# Varying an antibody Fv against a cupin protein

The target is a quercetin dioxygenase-like cupin family protein from Actinomycetes.

Target sequence: MDKKSLTAVARQQLKLAATATSGRSSQTLYGGHTHSLRQTVIALTAGQSLAEHENPGEATLQVLTGTLTVISGVNEWKGSPGDLLVVPAARHSVKAIDDVVFLLTVAK

Starting Fv, with VH and VL each numbered sequentially: VH: QVQLVQSGAEVKKPGSSVKVSCKASGGTLSGYYVHWVRQAPGQGLEWMGEIDTPLEVVDYNQRFKGRVTITADESTSTAYMELSSLRSEDTAVYYCARDADPDLTGVMGIWGQGTLVTVSS VL: DIVMTQTPLSLSVTPGQPASISCRSSQSLLASNGKTYLHWYLQKPGQSPQLLIYEASNRYSGVPDRFSGSGSGTDFTLKISRVEAEDVGVYYCMQSIEYPFTFGQGTKLEIK

Predicted complex (target, then binder):
């Protein structure tokens, strides 16, 4: 049985994002090409965003630290630590309000 | 007929960085993984990492110790690979490749022409 | 990391004769979904690699039927039933079952 600390991974990913040119970092904790389930920890430094996109399947977003906004059309959903957001099927973007880390879960 | 067109050859000094582009022509990168693979002169192939283009989630080969950054710009159908803190052993041809089919992930069906990066003092 | 070992590293074949290339992985490439994550590529002289065989035995579109792949678990074989001049180049096996993806060392095929 594999175990990963989301707290430890989040701290690590924020550190990497802070030094990255893009202000982003990620680490897939479960998934790859052999599984339909994928869980990825994503860090964004304040003001950074994931550009507008569609999910490849059903997705949820769990905020681990910091705050973010998910934007789809005229709708916005703010996320704080401990929040779980069901990600819309329509095109959406994610913007960091402050330095944020979240767990993205996708079922393909 | 998707083609991946890479940026031109580069000569770099040790300690600098290089950013190679990979543009899809006649098709899209959206919904496909894009991979970066390098080949040192006279050597085999080495996988560097991949990006899930809609989500921009990247999984890297850890032997590059955080020196590689893979990004994509969906609006221009272009993927990028940046390698920093260059060393002479980073002299290689760098290829981008896209998955053959959205259902055949990790199966590199479409390859760019390659970009020679030479690192010398 | 999964180590991929190819044998032979070089072979020289008379045109029209068969060729066989082996690839062995340090762990099973069979996933729980029943798929085998082993692929074969050819790099012709001066060219980019091209996909030949995916998931151990499936020919990619446009690949001649003289190429075939077989094997399971950790042992895989690429066969060319009748080698032609255009088949010269370096053949690589690759696994995509876990990160990092890894290639075999390559098998150089030449015409005698």
């Amino acid at each position: 049985m594999d175990k990963k600390s989301l707290t430890a991974v989040a701290r690590q990913q924020l550190k990497l994002a802070a030094t990255a040119t893009s202000g982003r970092s990620s680490q897939t904790l479960y998934g790859g090409h052999t599984h339909s389930l994928r869980q990825t920890v994503i860090a964004l430094t304040a003001g950074q965003s994931l550009a507008e996109h569609e999910n490849p399947g059903e997705a949820t977003l769990q905020v681990l630290t910091g705050t973010l906004t998910v934007i789809s059309g005229v709708n916005e959903w703010k996320g704080s630590p401990g929040d779980l957001l069901v990600v819309p099927a329509a095109r959406h973007s994610v913007k960091a309000i402050d330095d944020v880390v979240f767990l993205l879960t996708v079922a393909k | 007929q998707v083609q991946l067109v890479q940026s031109g050859a580069e000569v770099k000094k040790p300690g600098s960085s290089v950013k190679v582009s990979c543009k899809a022509s006649g098709g899209t990168l959206s919904g496909y993984y894009v991979h970066w693979v390098r080949q040192a002169p006279g050597q085999g192939l080495e996988w560097m990492g991949e990006i899930d283009t809609p989500l921009e989630v990247v999984d890297y080969n850890q032997r590059f110790k955080g020196r590689v950054t893979i990004t994509a710009d969906e609006s221009t159908s272009t993927a990028y690979m940046e390698l920093s803190s260059l060393r002479s052993e980073d002299t290689a041809v760098y290829y981008c490749a896209r998955d053959a089919d959205p259902d055949l992930t990790g199966v590199m069906g479409i390859w760019g022409q390659g970009t020679l990066v030479t690192v010398s003092s | 990391d999964i180590v991929m070992t190819q044998t032979p590293l070089s072979l020289s074949v008379t045109p029209g004769q068969p060729a066989s290339i082996s690839c062995r992985s340090s762990q099973s490439l069979l996933a729980s979904n029943g798929k085998t994550y082993l692929h074969w590529y050819l790099q012709k002289p001066g060219q980019s690699p091209q996909l030949l065989i995916y998931e151990a035995s499936n020919r990619y579109s446009g690949v001649p039927d003289r190429f075939s792949g077989s094997g399971s678990g950790t042992d895989f074989t690429l066969k060319i039933s009748r080698v032609e001049a255009e088949d010269v180049g370096v053949y690589y096996c690759m696994q995509s079952i876990e990160y990092p993806f890894t290639f075999g060392q390559g098998t150089k095929l030449e015409i005698k």

Nothing here has been measured in the laboratory, and all structures and effects on binding are a model's predictions.

## The VH loops around target H33, T28 and H53

The first round makes the mutation VH T105→N in CDR-H3, where threonine hydrogen-bonds to H33, a histidine in a target loop, and rests against it. The change is predicted to diminish binding. The model cannot place this variant reliably, so its contacts are unknown. Asparagine can also form hydrogen bonds, but it may lack the compact, branched shape that lets threonine bond and pack at once.

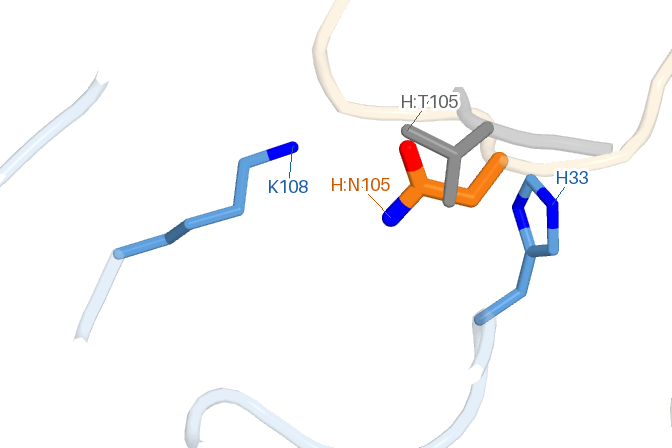
VH T105→N is shown near target H33 and K108, with the old side chain in gray, the new one in orange and target residues in blue. Only one of the repeated predictions is pictured each time, with dashes for its possible hydrogen bonds; a bond that most other predictions lack is treated as absent in the text.

Round two tries VH D59→Y in CDR-H2, replacing an aspartate that hydrogen-bonds to T28 on a target strand. This is predicted to be deleterious, and no dependable structure emerges. A long aromatic side chain probably cannot put its hydroxyl where the short aspartate holds its carboxylate.

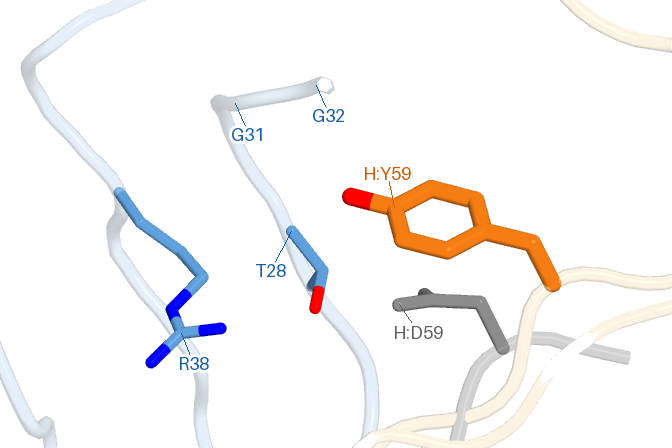
VH D59→Y is shown with target T28, G31, G32 and R38.

VH G106, in CDR-H3, only grazes target H33. The mutation VH G106→W is predicted to diminish binding severely. With no trustworthy model of the complex, the cause is a matter of inference: there may be no room for an indole ring, or the loop may need a backbone shape that glycine adopts most easily.

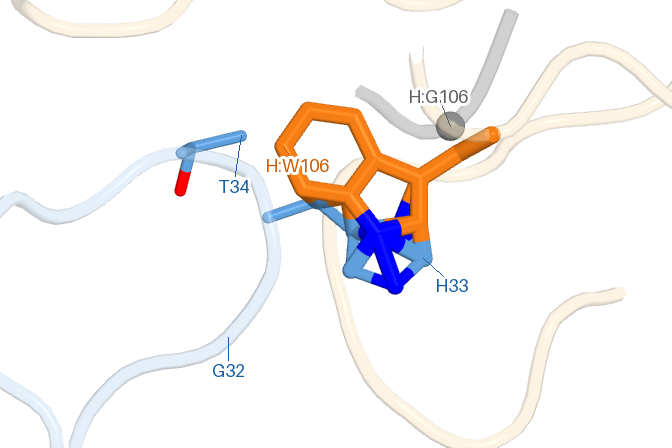
VH G106→W appears beside target G32, H33 and T34.

Next comes VH L55→S in CDR-H2, where leucine lies against target H53 and L104. The mutation is predicted to be deleterious. Where the serine sits is uncertain, but such a small, polar group would probably give up the nonpolar contact that leucine supplies.

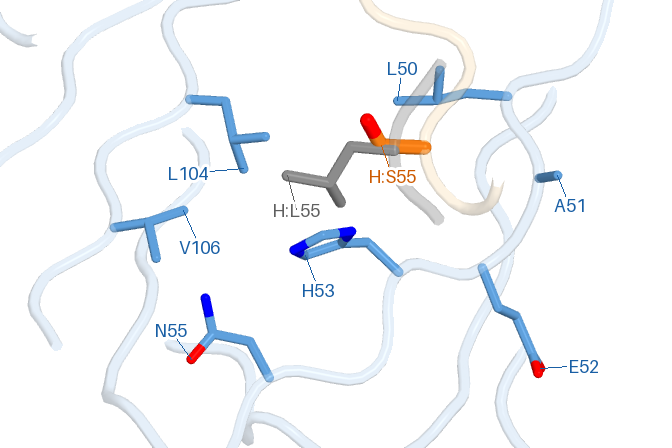
VH L55→S is shown among target residues including L50, H53, L104 and V106.

Round five, VH T105→D, returns to the threonine that bonds to and packs against target H33. Aspartate is predicted to diminish binding, and its placement is unresolved. Since neutral asparagine and charged aspartate both fall short, the loss of threonine's geometry is a likelier explanation than charge alone.

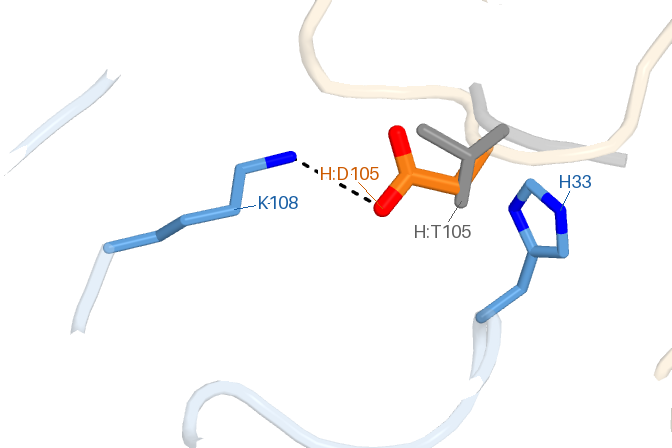
VH T105→D is drawn with target H33 and K108.

VH E50, in CDR-H2, also touches target H33 and forms a hydrogen bond with it. Exchanging its acid for an amide, VH E50→Q, is predicted to be strongly deleterious. No reliable contacts are available for the variant. The two side chains are almost the same size, which suggests that the histidine favors the carboxylate itself, a charged and strong hydrogen-bond acceptor.

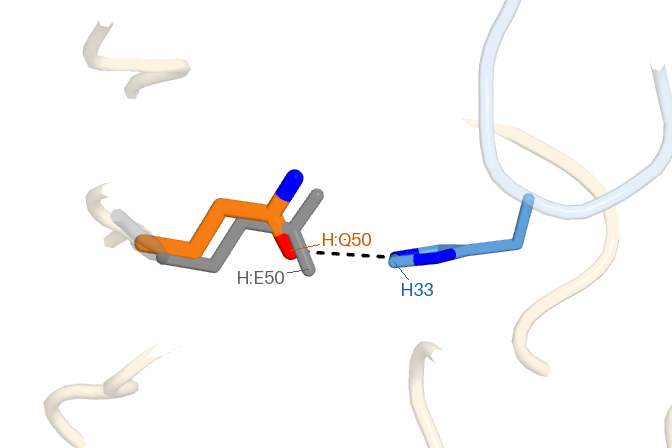
VH E50→Q is shown next to target H33.

In round seven, VH D59→K puts lysine in place of the aspartate that bonds to target T28. The mutation is predicted to diminish binding sharply, and the binding arrangement is left in doubt. Like tyrosine, lysine is much longer than aspartate. It also reverses the charge near target R38, which may explain the larger penalty.

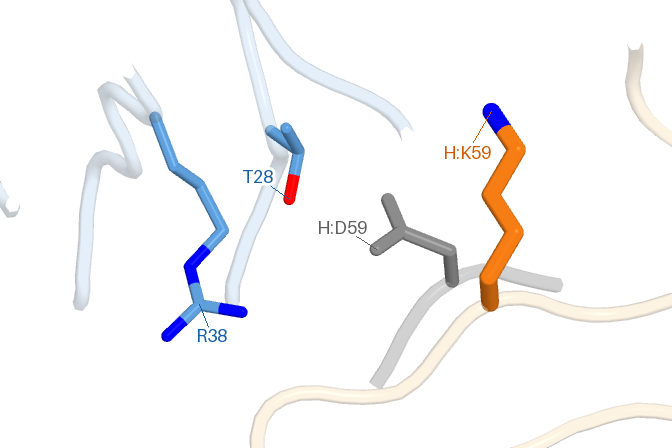
VH D59→K appears with target T28 and R38.

## CDR-H1 beside target H33 and R38

The starting Fv is still the best design so far. Its VH Y33 leans on target H33 and hydrogen-bonds to R38, on a target strand. VH Y33→N is predicted to be highly deleterious. The model offers no firm structure, but asparagine is probably too small to cover the histidine while reaching the arginine.

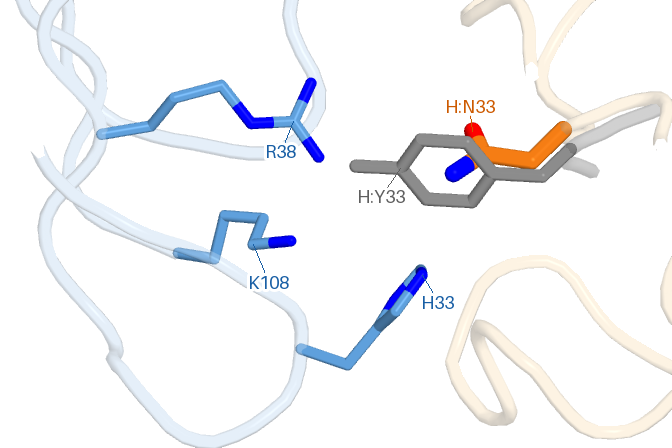
VH Y33→N is shown with target H33, R38 and K108.

VH Y33→Q puts a longer amide in place of the same tyrosine between target H33 and R38. It is predicted to diminish binding, though less than asparagine does. Its contacts are likewise uncertain. The extra length may help, but it does not supply a flat aromatic surface.

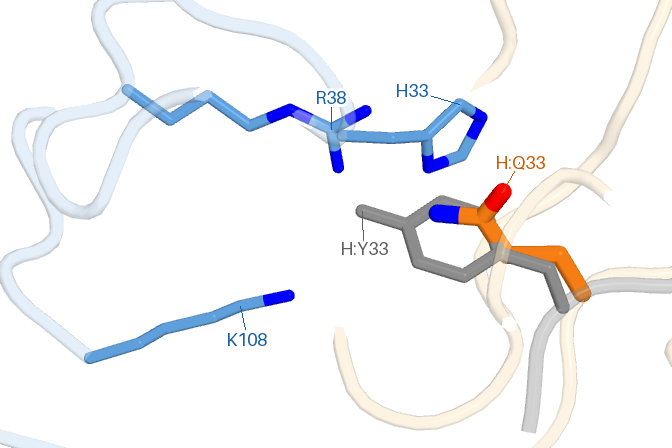
VH Y33→Q is drawn alongside target H33, R38 and K108.

Round ten combines VH Y33→G with VH T105→G, removing side chains that both pack against target H33 and that hydrogen-bond to target R38 and H33, respectively. The pair is predicted to be deleterious and yields no reliable complex. Lost packing around the histidine is a plausible cause, although the effect cannot be divided between the mutations. The contacts do not explain why the pair costs less than VH Y33→N alone.

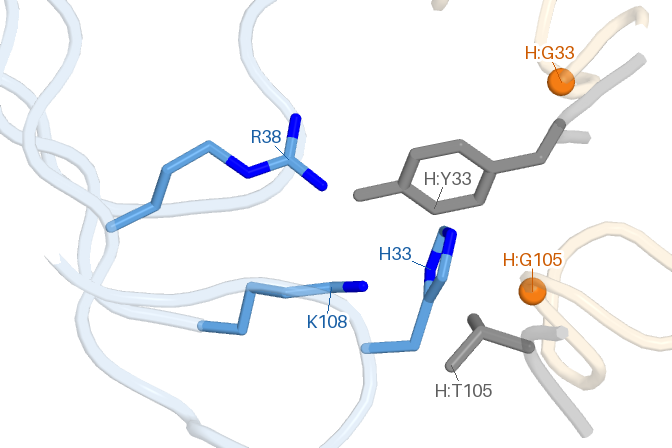
VH Y33→G and VH T105→G are shown together with target H33, R38 and K108.

## The tip of CDR-H2 near target H53 and L104

Again from the starting Fv, VH L55→Y swaps the leucine touching target H53 and L104 for an aromatic residue. The mutation is predicted to be neutral and is not kept. Tyrosine retains those contacts, reaches target L50 and hydrogen-bonds to target H92, while VH P54 comes to rest on target H53. Added contacts need not bring a net gain: the cost of drawing the hydroxyl out of water may offset them here.

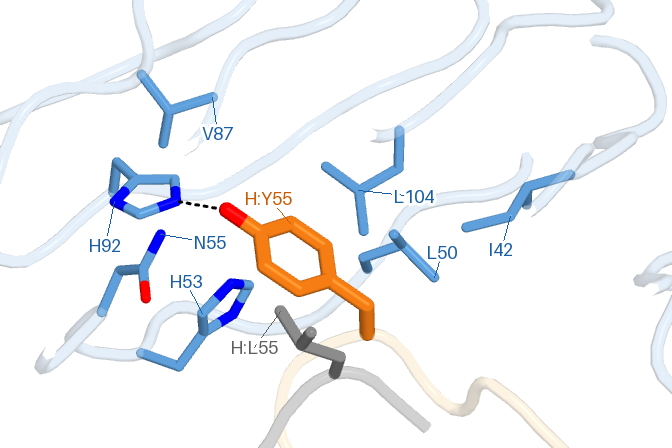
VH L55→Y is shown among target residues including L50, H53, H92 and L104.

Round twelve makes VH L55→W at that same contact with target H53 and L104. Tryptophan is predicted to boost binding, and this variant becomes the best design so far. The indole keeps leucine's partners and adds target L50, V87 and H92. Elsewhere, VH D52 packs against target R38, VH P54 meets target P56, and the backbone of VH G106 hydrogen-bonds to target H33, while the backbone bond from VH V58 to target S26 is lost. Taken with serine and tyrosine, the result suggests a roomy, mostly nonpolar pocket that the broad indole fills best.

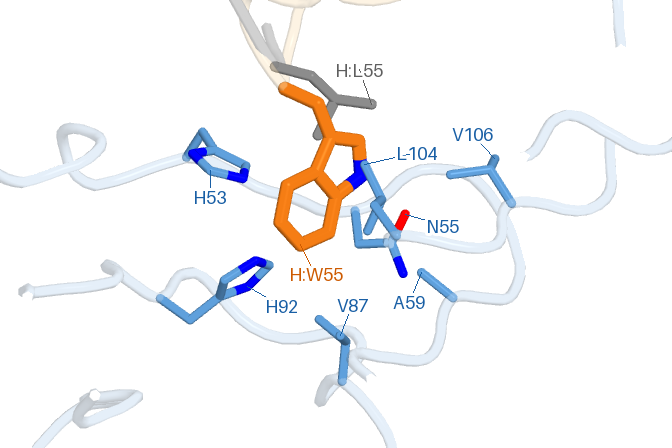
VH L55→W is shown among target residues including H53, V87, H92 and L104.

## CDR-L3 and the VH loops across the target surface

With VH W55 in place, the next mutation is VL Y99→W in CDR-L3, where tyrosine now touches target G32 and H33. It is predicted to be beneficial, so the best design so far carries both tryptophans. VL W99 lies across target T28, G31 and G32 and no longer packs against target H33. Glycines leave their backbone exposed, and a wider flat ring probably covers that surface better.

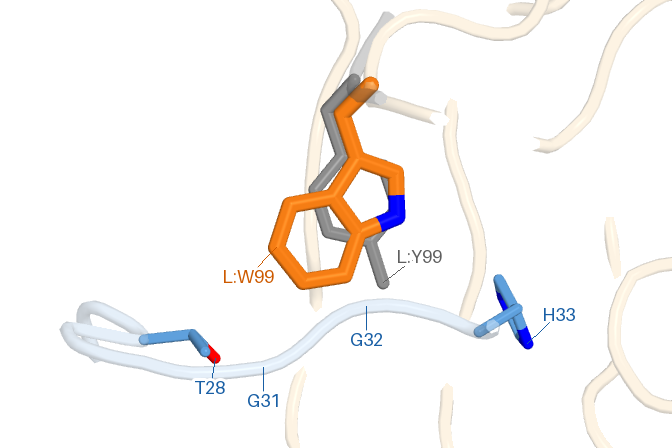
VL Y99→W appears with target T28, G31, G32 and H33.

Round fourteen pairs VH V57→E with VH G106→E. In the best design so far, the valine sits against target R38 and T40, and the glycine makes only glancing contact with target H33. Together the mutations are predicted to diminish binding greatly, and the model settles on no dependable arrangement. A charge may be poorly tolerated where valine packs, or a side chain at VH 106 may disturb the loop, as suspected for tryptophan there. Either or both could be responsible.

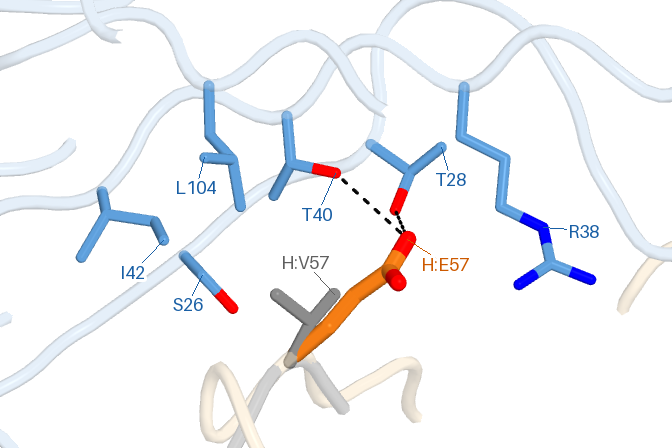
VH V57→E is shown with target residues including R38, T40 and I42.

VH Y33→Q is now tried in the design with both tryptophans, where the tyrosine still packs against target H33 and bonds to target R38. Here it is predicted to be strongly deleterious. Glutamine forms a hydrogen bond to target H33, but the tyrosine's packing and its bond to the arginine are gone, and VH E50 also stops packing against the histidine. A new polar contact evidently does not replace the ring. The penalty is larger than in the starting Fv, a reminder that a mutation's effect depends on its background.

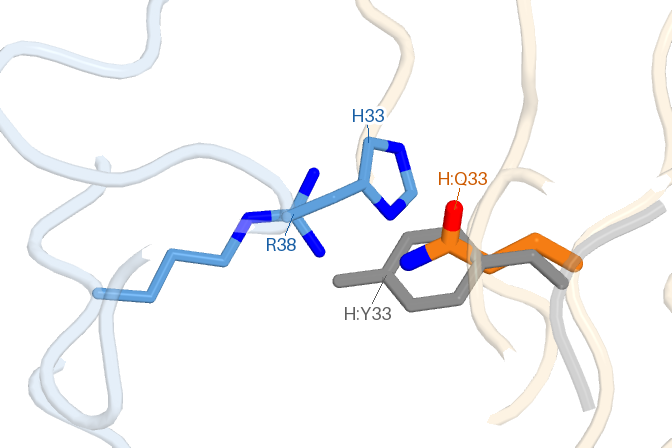
VH Y33→Q is drawn with target H33 and R38.

Round sixteen changes both chains, with VH P54→T and VL I97→H. The proline touches target H53 and makes a backbone hydrogen bond to it, while the isoleucine rests on target T34. The combination is predicted to boost binding, and both mutations join the best design so far. Each new residue keeps its predecessor's contacts, so the visible differences lie elsewhere. VH W55 gains target A59 while leaving target L50 and H92, and the framework residue VH E74 forms a salt bridge with target R91. Replacing a rigid proline may let CDR-H2 settle differently, but neither mutation is tested alone, so neither can take the credit.

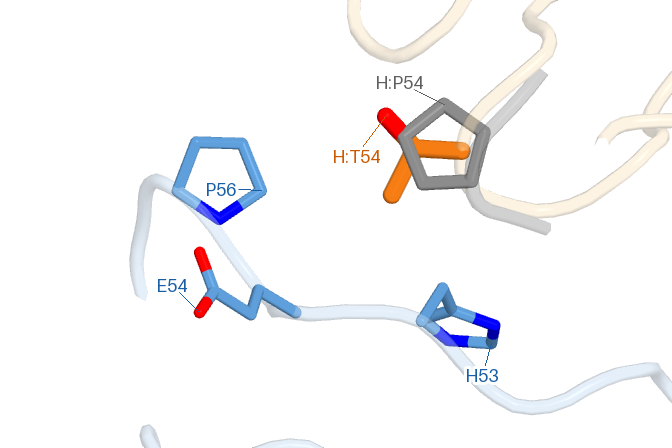
VH P54→T is shown beside target H53, E54 and P56.

VH W55→L then restores leucine where tryptophan now contacts target H53, A59, V87, L104 and V106. The reversal is predicted to diminish binding, so tryptophan stays. Leucine reaches only target H53 and L104. In addition, VH D52 loses its packing against target R38, and VH T54 loses its backbone bond to target H53. The large ring seems both to fill the pocket and to hold its neighbors in position.

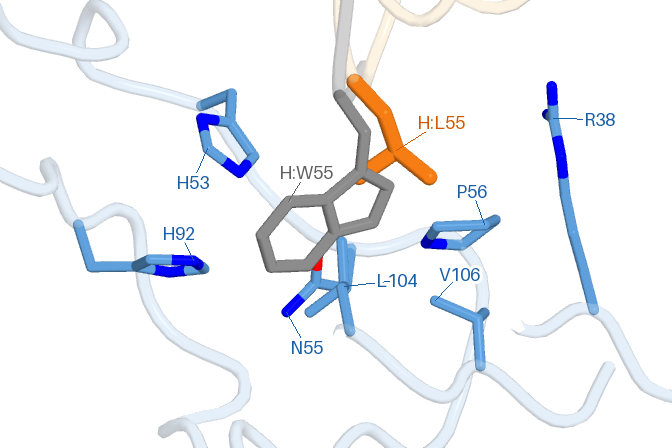
VH W55→L is shown with target residues including R38, H53, L104 and V106.

## The whole interface

The best design overall carries VH P54→T, VH L55→W, VL I97→H and VL Y99→W. Together these are predicted to boost binding greatly over the starting Fv, and the interface is modelled with confidence.

Final Fv: VH: QVQLVQSGAEVKKPGSSVKVSCKASGGTLSGYYVHWVRQAPGQGLEWMGEIDTTWEVVDYNQRFKGRVTITADESTSTAYMELSSLRSEDTAVYYCARDADPDLTGVMGIWGQGTLVTVSS VL: DIVMTQTPLSLSVTPGQPASISCRSSQSLLASNGKTYLHWYLQKPGQSPQLLIYEASNRYSGVPDRFSGSGSGTDFTLKISRVEAEDVGVYYCMQSHEWPFTFGQGTKLEIK

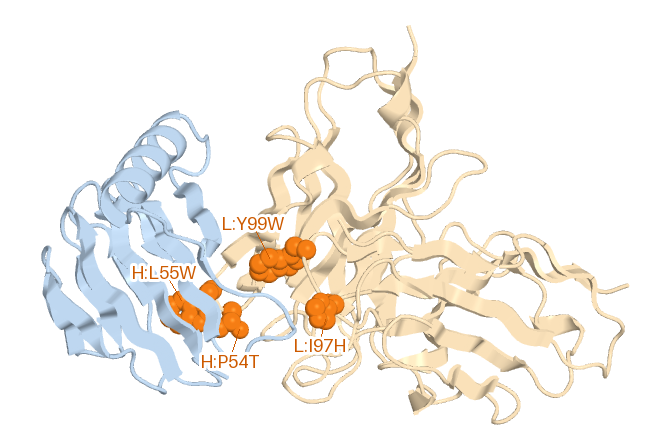
The whole final complex is shown with the target in pale blue, the binder in pale orange and the side chains that differ from the start as orange spheres.

The predictions favor a binder that closely surrounds target H33, with a tyrosine at VH 33 that also reaches target R38, a carboxylate at VH 50 and a compact threonine at VH 105. VL Y37 and VL F101 complete this enclosure, though neither is varied. A short acid at VH 59 suits target T28. Modelled salt bridges, also untested by mutation, join VH D52, E56 and E74 to target R38, R24 and R91, respectively.

Tryptophan is favored at VH 55, in the pocket by target H53, V87 and L104, and at VL 99, over target G31 and G32. VH T54 and VL H97 are supported only as a pair. The predictions argue against shrinking VH 55, removing the ring at VH 33, neutralizing VH 50, exchanging VH T105 for asparagine or aspartate, and placing a long or positive side chain at VH 59. They also disfavor bulk at VH 106 and glutamates at VH 57 and VH 106 together.